# Nanobody mutations against a DUF4268 domain

The target is a DUF4268 domain-containing protein from Bacillota: MKEAHEEGNSFANVNPSKSNWISGFFGISGFKINCVANFDFAMVELYLGKVKKEENKKAFDMLIRYKDDIEKALGVSLVWSREDDMKTSKISYKLNNVSIKNETDWLQMAKFHAEWSKKFYDVIVPYLRNF

The starting nanobody, numbered sequentially along its chain, is: EVQLQASGGGFVQPGGSLRLSCAASGSTFSNYAMGWFRQAPGKEREFVSAINAGGGGDSYYADSVKGRFTISRDNSKNTVYLQMNSLRAEDTATYYCAPLLFAVLNEEFGYWGQGTQVTVSS

The two are predicted to dock like this:
């Protein structure tokens, strides 16, 4: 069960646009969309992880100015984690009450990852292109 | 850079014990479930153990290590541990730690790193 989640194949088909996201951002290397799975939730996370900390914090601070617009476009509240003590910053959204322990949850988790990685890419990433 | 550093491996006789550490730097890993994996020469990488996100998360073990290995984490140190007891020759492998993320999303990492070698031999 968990081995299926840890192999790339079980999640490979849910995020085809991620390759384009990485290759399409000239000068924005280090920004990624992570799909997280664990025992209590699935999560999609915009990961601001450039080499220089100040670039990550500037990107985060720019994005949060549009927090209300972004959340309205997505229809949900997000978790905005500046992480002042760390190099990286993160913005995330969770699907609660699913677990990689439960094989019957795997399809729901994969669908969540596919839907919300695309939504993050379509709604949030354009702000980073204009940054 | 953000990196995962596994350490604590070594040479040990059958029945012996080792404790592995996996320290993360550059980013907070407390929201990730973390896993230990191992790979012997000529074999595919296999799952060993995982621990859930947070400080009091559940753990899970491959059948081959249940009762002998214990996974734990200290989120204040951004570190995951694997206590390996009653080691056997078949536990010989390079051990890696990684967050439980889709590999395609994290292909430019570091996450598998160099690993730490565990050799169990009489």
């Amino acid at each position: 069960m968990k081995e299926a989640h840890e192999e790339g194949n079980s999640f490979a088909n849910v995020n085809p646009s991620k390759s384009n996201w990485i290759s399409g951002f000239f000068g924005i290397s280090g920004f990624k969309i992570n799909c997280v799975a664990n025992f209590d939730f699935a999560m999609v996370e915009l990961y601001l992880g450039k080499v220089k900390k100040e670039e990550n914090k500037k990107a985060f601070d720019m994005l949060i100015r549009y927090k209300d617009d972004i959340e309205k476009a997505l229809g949900v509240s997000l978790v905005w984690s500046r992480e002042d003590d760390m190099k990286t910053s993160k913005i995330s959204y969770k699907l609660n009450n699913v677990s990689i322990k439960n094989e019957t949850d795997w399809l729901q988790m994969a669908k969540f990852h596919a839907e919300w990685s695309k939504k993050f890419y379509d709604v949030i990433v354009p702000y980073l292109r204009n940054f | 850079e953000v990196q995962l550093q596994a350490s604590g491996g070594g040479f040990v006789q059958p029945g012996g014990s080792l404790r592995l550490s996996c320290a993360a730097s550059g980013s907070t890993f407390s929201n990730y479930a973390m896993g230990w994996f191992r790979q012997a020469p000529g074999k595919e990488r296999e799952f060993v153990s995982a621990i859930n996100a947070g400080g009091g998360g559940d753990s899970y073990y491959a059948d081959s290590v249940k009762g002998r290995f214990t996974i734990s984490r200290d989120n204040s140190k951004n570190t995951v541990y694997l206590q390996m007891n009653s080691l056997r020759a078949e536990d010989t492998a390079t051990y890696y730690c990684a967050p439980l993320l889709f590999a395609v999303l994290n292909e430019e990492f570091g996450y598998w790193g160099q690993g730490t070698q565990v050799t169990v031999s009489s």

All structures here, and all verdicts on whether a mutation strengthens, weakens or preserves binding, come from computation rather than measurement.

## Step 1: Phe102 to Leu

In the binder's CDR3, Phe102 rests against the target's Phe11 and His113 and makes a backbone hydrogen bond with its Cys35. With Leu here, predicted affinity rises, and this design becomes the reference.

Leu102 keeps the backbone bond and lies against the target's Phe11 and Cys35. The binder shifts, bringing its Ala33 and Ala50 onto the target's Phe39, though its Asp58 loses a salt bridge. A smaller hydrophobic side chain probably lets the loop settle more comfortably.

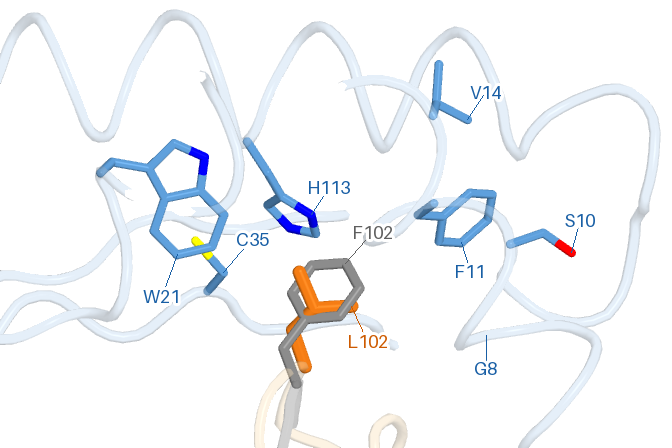
Phe102 to Leu near the target's Phe11, Cys35 and His113, with the old side chain gray, the new one orange and target residues blue. The close-ups each come from a single predicted structure, whose polar contacts are dashed; a bond that most other predictions lack is treated as absent in the text.

## Step 2: Asn106 to Ser

Asn106, also in CDR3, only grazes the target's Ala12. The Ser variant is inferior by the score, and the reference stands.

No reliable binding arrangement emerges, and so marginal a contact does not explain why.

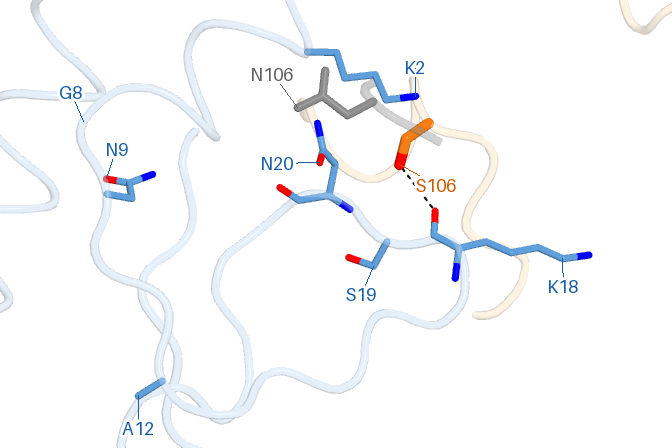
Asn106 to Ser, with the target's Ala12, Lys18 and Asn20.

## Step 3: Ala50 to Leu

Ala50 in CDR2 touches the target's Phe39. The Leu variant is more likely to bind, by the model, and takes over as the reference.

Leu50 reaches both Phe39 and Phe11 of the target, and neighboring contacts rearrange as the binder moves. The longer side chain plausibly fills the space between the two rings, burying more nonpolar surface.

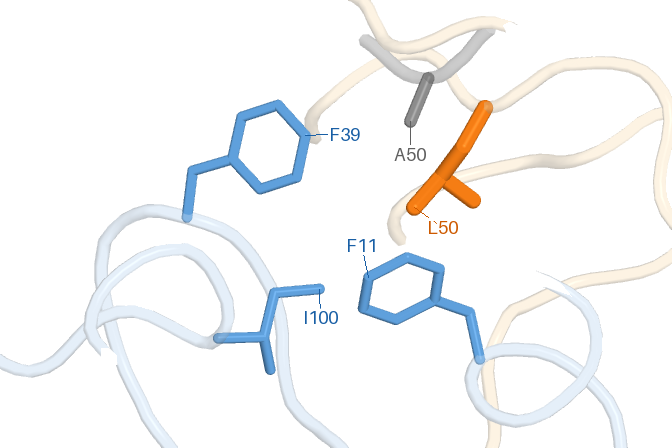
Ala50 to Leu, with the target's Phe11, Phe39 and Ile100.

## Step 4: Leu100 to Asn

Leu100 in CDR3 lies against the target's Phe11. On mutation to Asn, predicted affinity falls sharply, so Leu stays.

The model cannot place this variant with confidence. Asn is close to Leu in size but polar, and burying its amide in nonpolar surroundings is probably costly.

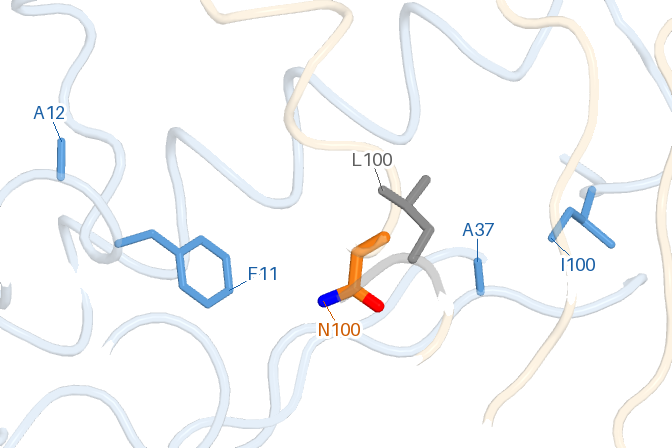
Leu100 to Asn, with the target's Phe11, Ala37 and Ile100.

## Step 5: Ser27 to Gly

Ser27 in CDR1 hydrogen bonds to the target's Thr88 and Lys90. The Gly variant is less likely to bind, by the model, and is set aside.

Gly27 merely brushes the target's Glu83, Met86 and Thr88. The binder's Thr28 gains a hydrogen bond to that Glu83, but this apparently cannot offset the missing hydroxyl and a more flexible loop.

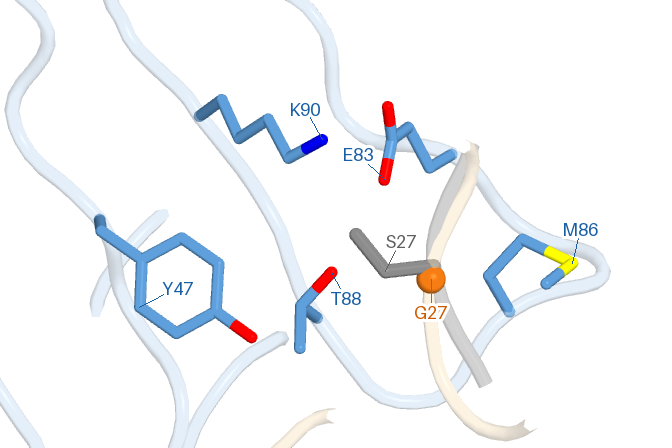
Ser27 to Gly, with the target's Glu83, Met86, Thr88 and Lys90.

## Step 6: Ala33 to Val

Ala33 in CDR1 sits against the target's Asn38. Val proves far inferior by the score, leaving the reference unchanged.

The complex has no dependable modelled structure. The space probably accommodates a methyl group but not a branched side chain.

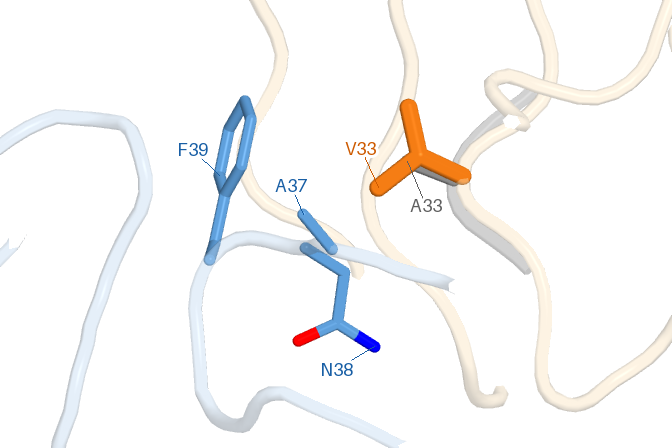
Ala33 to Val, with the target's Ala37, Asn38 and Phe39.

## Step 7: Leu50 to Glu and Leu100 to Phe

The binder's Leu50 contacts the target's Phe11 and Phe39, and its Leu100 also meets Phe11. With Glu and Phe in their places, predicted affinity falls steeply, and neither is kept.

Glu50 touches only the target's Phe39, while Phe100 meets its Met1, so both positions lose Phe11. A charge in a hydrophobic patch and an oversized ring are both plausible causes, which this pair cannot separate.

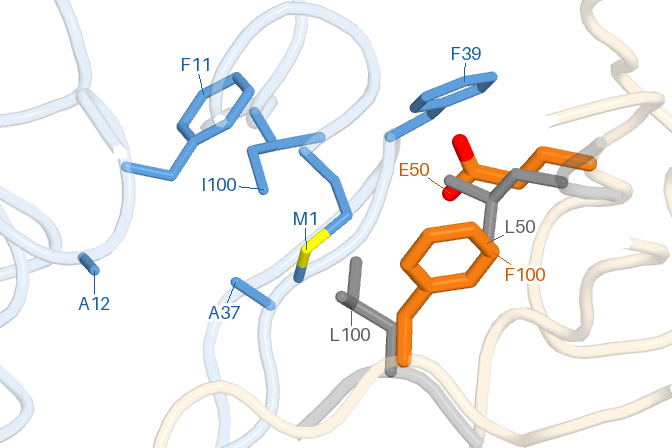
Leu50 to Glu and Leu100 to Phe, with the target's Met1, Phe11 and Phe39.

## Step 8: Tyr32 to Arg and Asp58 to Glu

Tyr32 in CDR1 lies on the target's Val36 and hydrogen bonds to its Glu45 and Lys90. Asp58 in CDR2 touches the target's Phe39 and forms a salt bridge with its Lys101. The double mutant is much less likely to bind, by the model, and is discarded.

Its placement is uncertain. Arg removes an aromatic ring and may bring positive charge near the target's Lys90, while Glu keeps its charge but lengthens the reach. Either could be responsible.

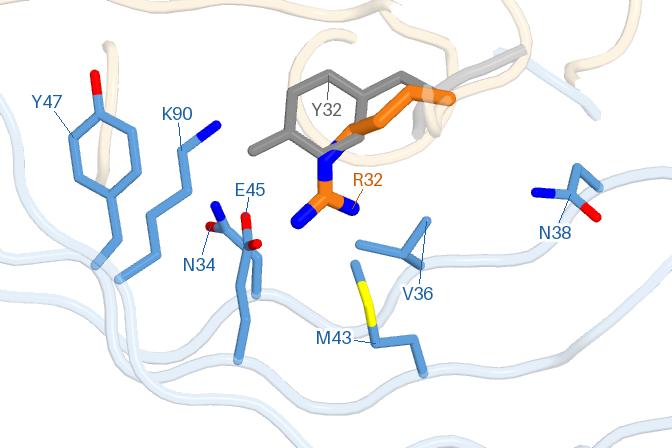
Tyr32 to Arg, with the variant laid onto the earlier design's pose beside the target's Val36, Glu45 and Lys90.

## Step 9: Gly110 to Trp

Gly110 in CDR3 has no consistent contact with the target. With Trp, predicted affinity is essentially unchanged, and the reference keeps Gly.

Trp110 reaches the target's Pro16, but the binder's Leu100 and Leu105 give up contacts elsewhere. The gain and the losses may simply cancel.

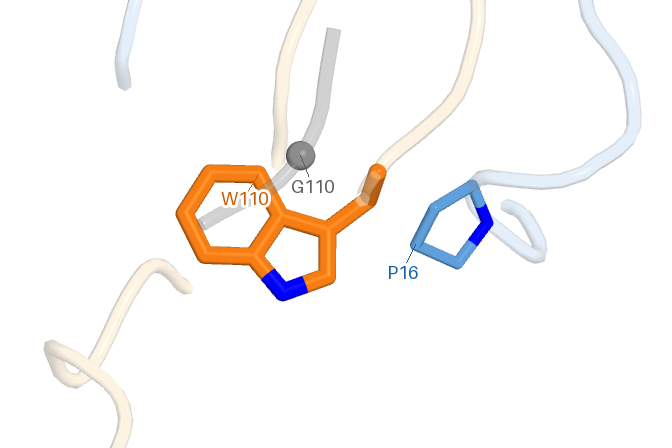
Gly110 to Trp, with the target's Pro16.

## Step 10: Asn106 to Ser and Phe109 to His

In the current reference, CDR3's Asn106 touches the target's Phe26 and Lys32 and hydrogen bonds to the backbone of its Ile28 and Phe31. The binder's Phe109 barely reaches that Lys32. The double mutant is superior by the score and becomes the reference.

The binder shifts. Its Ser106 lies against the target's Trp21 and Lys32 and makes backbone bonds with Ile22 and Gly24, while its His109 hydrogen bonds to the target's Ser23. A smaller residue and a polar ring may together let CDR3 pair with this strand. Ser106 alone lowered predicted affinity in step 2, but that design lacked Leu50 and His109 is never tried alone, so the credit cannot be divided.

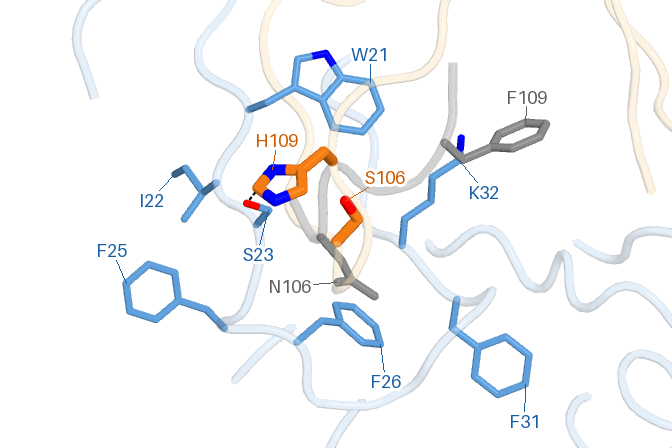
Asn106 to Ser and Phe109 to His, with the target's Trp21, Ile22, Ser23 and Lys32.

## Step 11: Leu50 to Ile and Asn52 to Gln

In CDR2, Leu50 spans the target's Phe11 and Phe39, while Asn52 hydrogen bonds to its Asp40 and the backbone of Phe39. With Ile and Gln, predicted affinity falls, and the reference holds.

Gln52 preserves both bonds, whereas Ile50 loses the target's Phe11. This suggests that Leu's shape matters as well as its hydrophobicity, although Gln may also contribute to the decline.

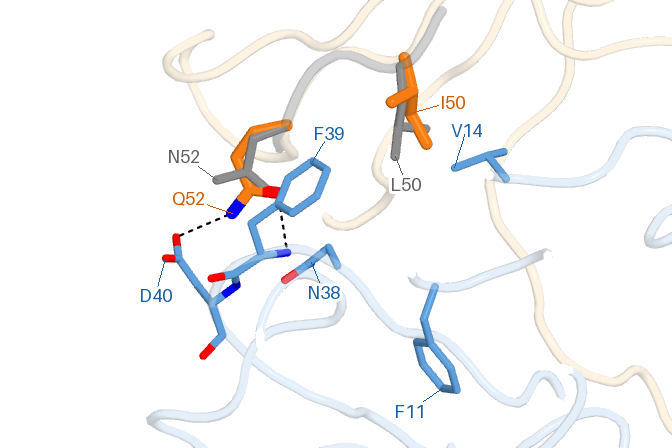
Leu50 to Ile and Asn52 to Gln, with the target's Phe11, Phe39 and Asp40.

## Step 12: Pro99 to Gln

Pro99, at the base of CDR3, makes only glancing contact with the target's Pro16. The Gln variant is far less likely to bind, by the model, so Pro remains.

No convincing complex is predicted. The contacts offer little explanation, but proline's constrained backbone may hold the loop in shape.

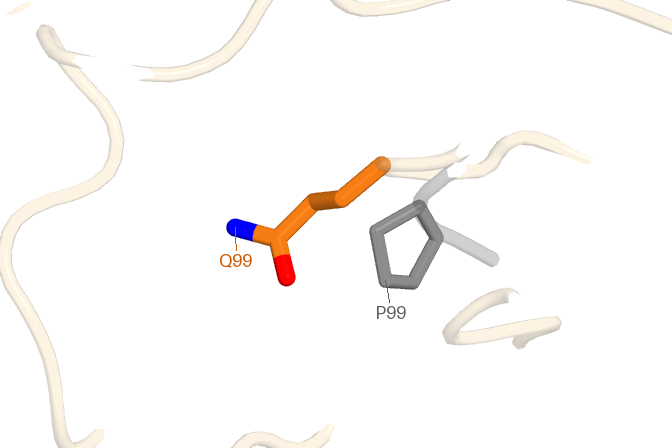
Pro99 to Gln, with no target residue close enough to be drawn.

## Step 13: Ala33 to Gly

The binder's Ala33 still rests on the target's Asn38. Gly is inferior by the score and is not adopted.

Gly33 scarcely touches that residue. Together with step 6, this suggests a snug site that Gly underfills and Val overfills.

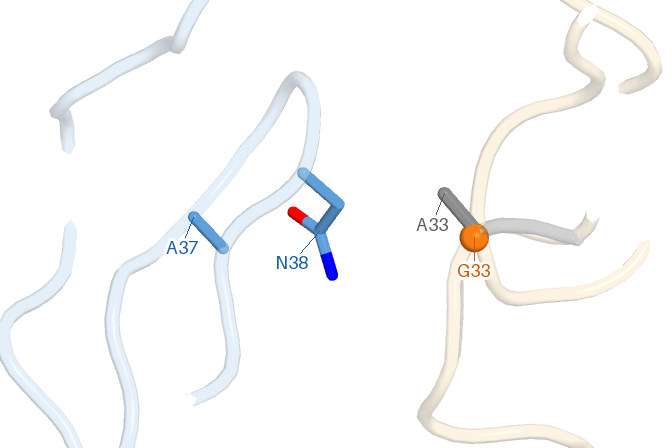
Ala33 to Gly, with the target's Ala37 and Asn38.

## Step 14: Leu102 to Phe

The binder's Leu102 now contacts the target's Ala37 and His113 and retains its backbone bond with Cys35. Predicted affinity falls when Phe returns, so Leu is retained.

Phe102 keeps that bond and meets the target's Phe11, but the binder's Val104 and Ser106 lose their backbone bonds with the target's Ile22. In keeping with step 1, the ring seems too bulky for the loop to seat well.

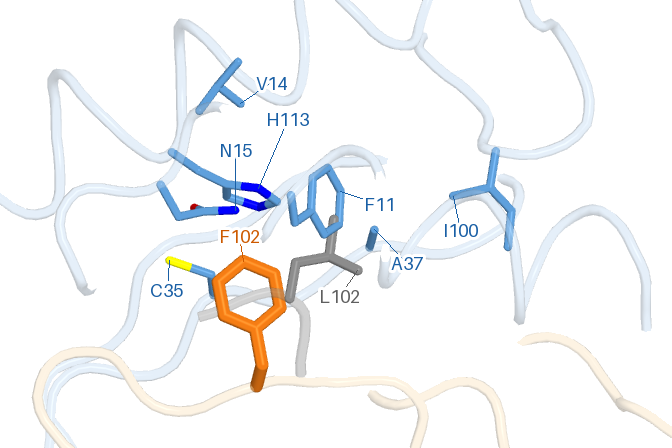
Leu102 to Phe, with the target's Phe11, Cys35, Ala37 and His113.

## Step 15: Val104 to Phe

Val104 in CDR3 makes backbone bonds with the target's Asn20 and Ile22 and nestles against its Trp21 and Lys32. By the score, the Phe variant is far inferior, and it is dropped.

Phe104 only skims the target's Asn34, and the displaced binder loses the contacts of its Leu50 and Tyr60 with the target's Phe11. Val favors extended backbones and probably fits where a ring cannot.

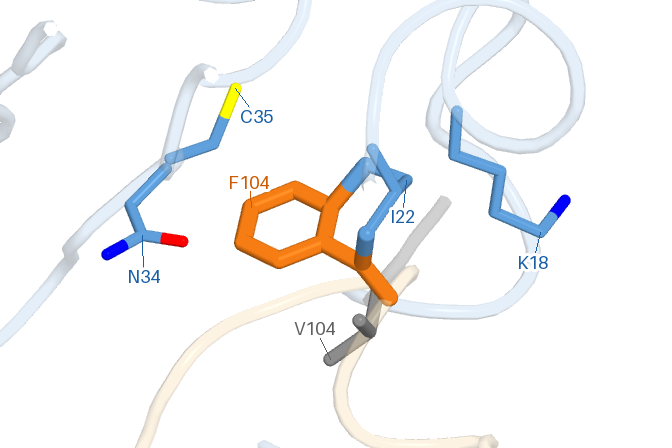
Val104 to Phe, with the old binder laid onto the new pose beside the target's Ile22, Asn34 and Cys35.

## Step 16: Leu100 to Arg and Ala103 to Tyr

In CDR3, Leu100 now touches the target's Val14, and Ala103 lies against its Cys35, sharing a backbone bond. With Arg and Tyr, predicted affinity falls heavily, and both are rejected.

The model finds no trustworthy arrangement. Charge at a hydrophobic position, bulk at a tight one, or both could account for this.

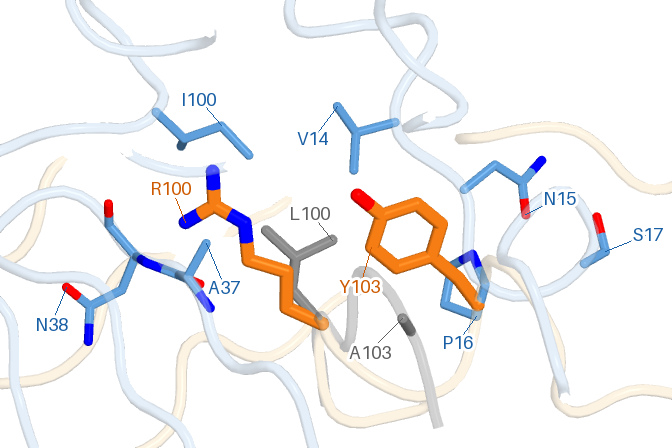
Leu100 to Arg and Ala103 to Tyr, with the variant laid onto the earlier design's pose beside the target's Val14, Pro16 and Ala37.

## Step 17: Ala103 to Ile

This mutation changes the binder's Ala103 alone, where it adjoins the target's Cys35. The Ile variant is much less likely to bind, by the model, and the reference stays.

Ile103 keeps both the contact and the backbone bond, yet the binder's Leu50 and Tyr60 lose the target's Phe11. The local contacts do not explain the drop, but added bulk may lever the binder away from that patch.

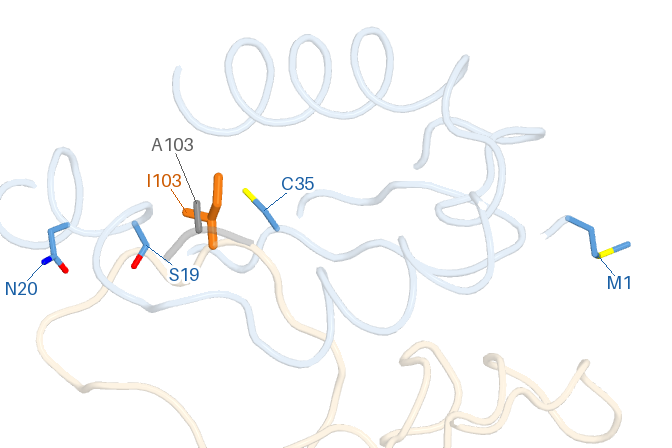
Ala103 to Ile, with the target's Ser19, Asn20 and Cys35.

## The final design

The best design is the reference from step 10, carrying Ala50 to Leu, Asn106 to Ser, Phe109 to His and Phe102 to Leu. Its predicted affinity is far above that of the starting nanobody, and its interface is modelled with confidence.

Its sequence is: EVQLQASGGGFVQPGGSLRLSCAASGSTFSNYAMGWFRQAPGKEREFVSLINAGGGGDSYYADSVKGRFTISRDNSKNTVYLQMNSLRAEDTATYYCAPLLLAVLSEEHGYWGQGTQVTVSS

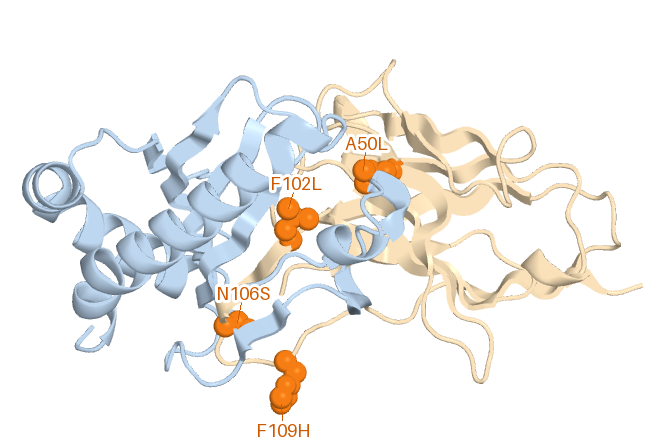
The whole final complex, with the target pale blue, the binder pale orange and side chains that differ from the start as orange spheres.

## What this target wants from a binder

The predictions favor a CDR3 whose backbone, from positions 102 to 107, pairs with the target around Asn20 to Gly24 and Ile33 to Cys35. Compact side chains suit this pairing: the binder's Leu102, Ala103 and Val104 each outscore a larger replacement. Pro99 and hydrophobic Leu100 appear to support the loop, and Ser106 with His109 is favored as a pair.

Outside CDR3, the model prefers the binder's Leu50 bridging the target's Phe11 and Phe39, its Ala33 against the target's Asn38, and its Ser27 hydroxyl beside the target's Thr88 and Lys90. The binder's Tyr32, Asn52 and Asp58 supply further polar contacts, though none is varied alone.

The predictions argue against extra bulk at binder positions 33 and 102 to 104, Gly at 27 or 33, and a polar side chain at 100. Charge at 50 or 100 is also suspect, on the weaker evidence of paired mutations. A new contact counts for little when it costs the binder its fit elsewhere.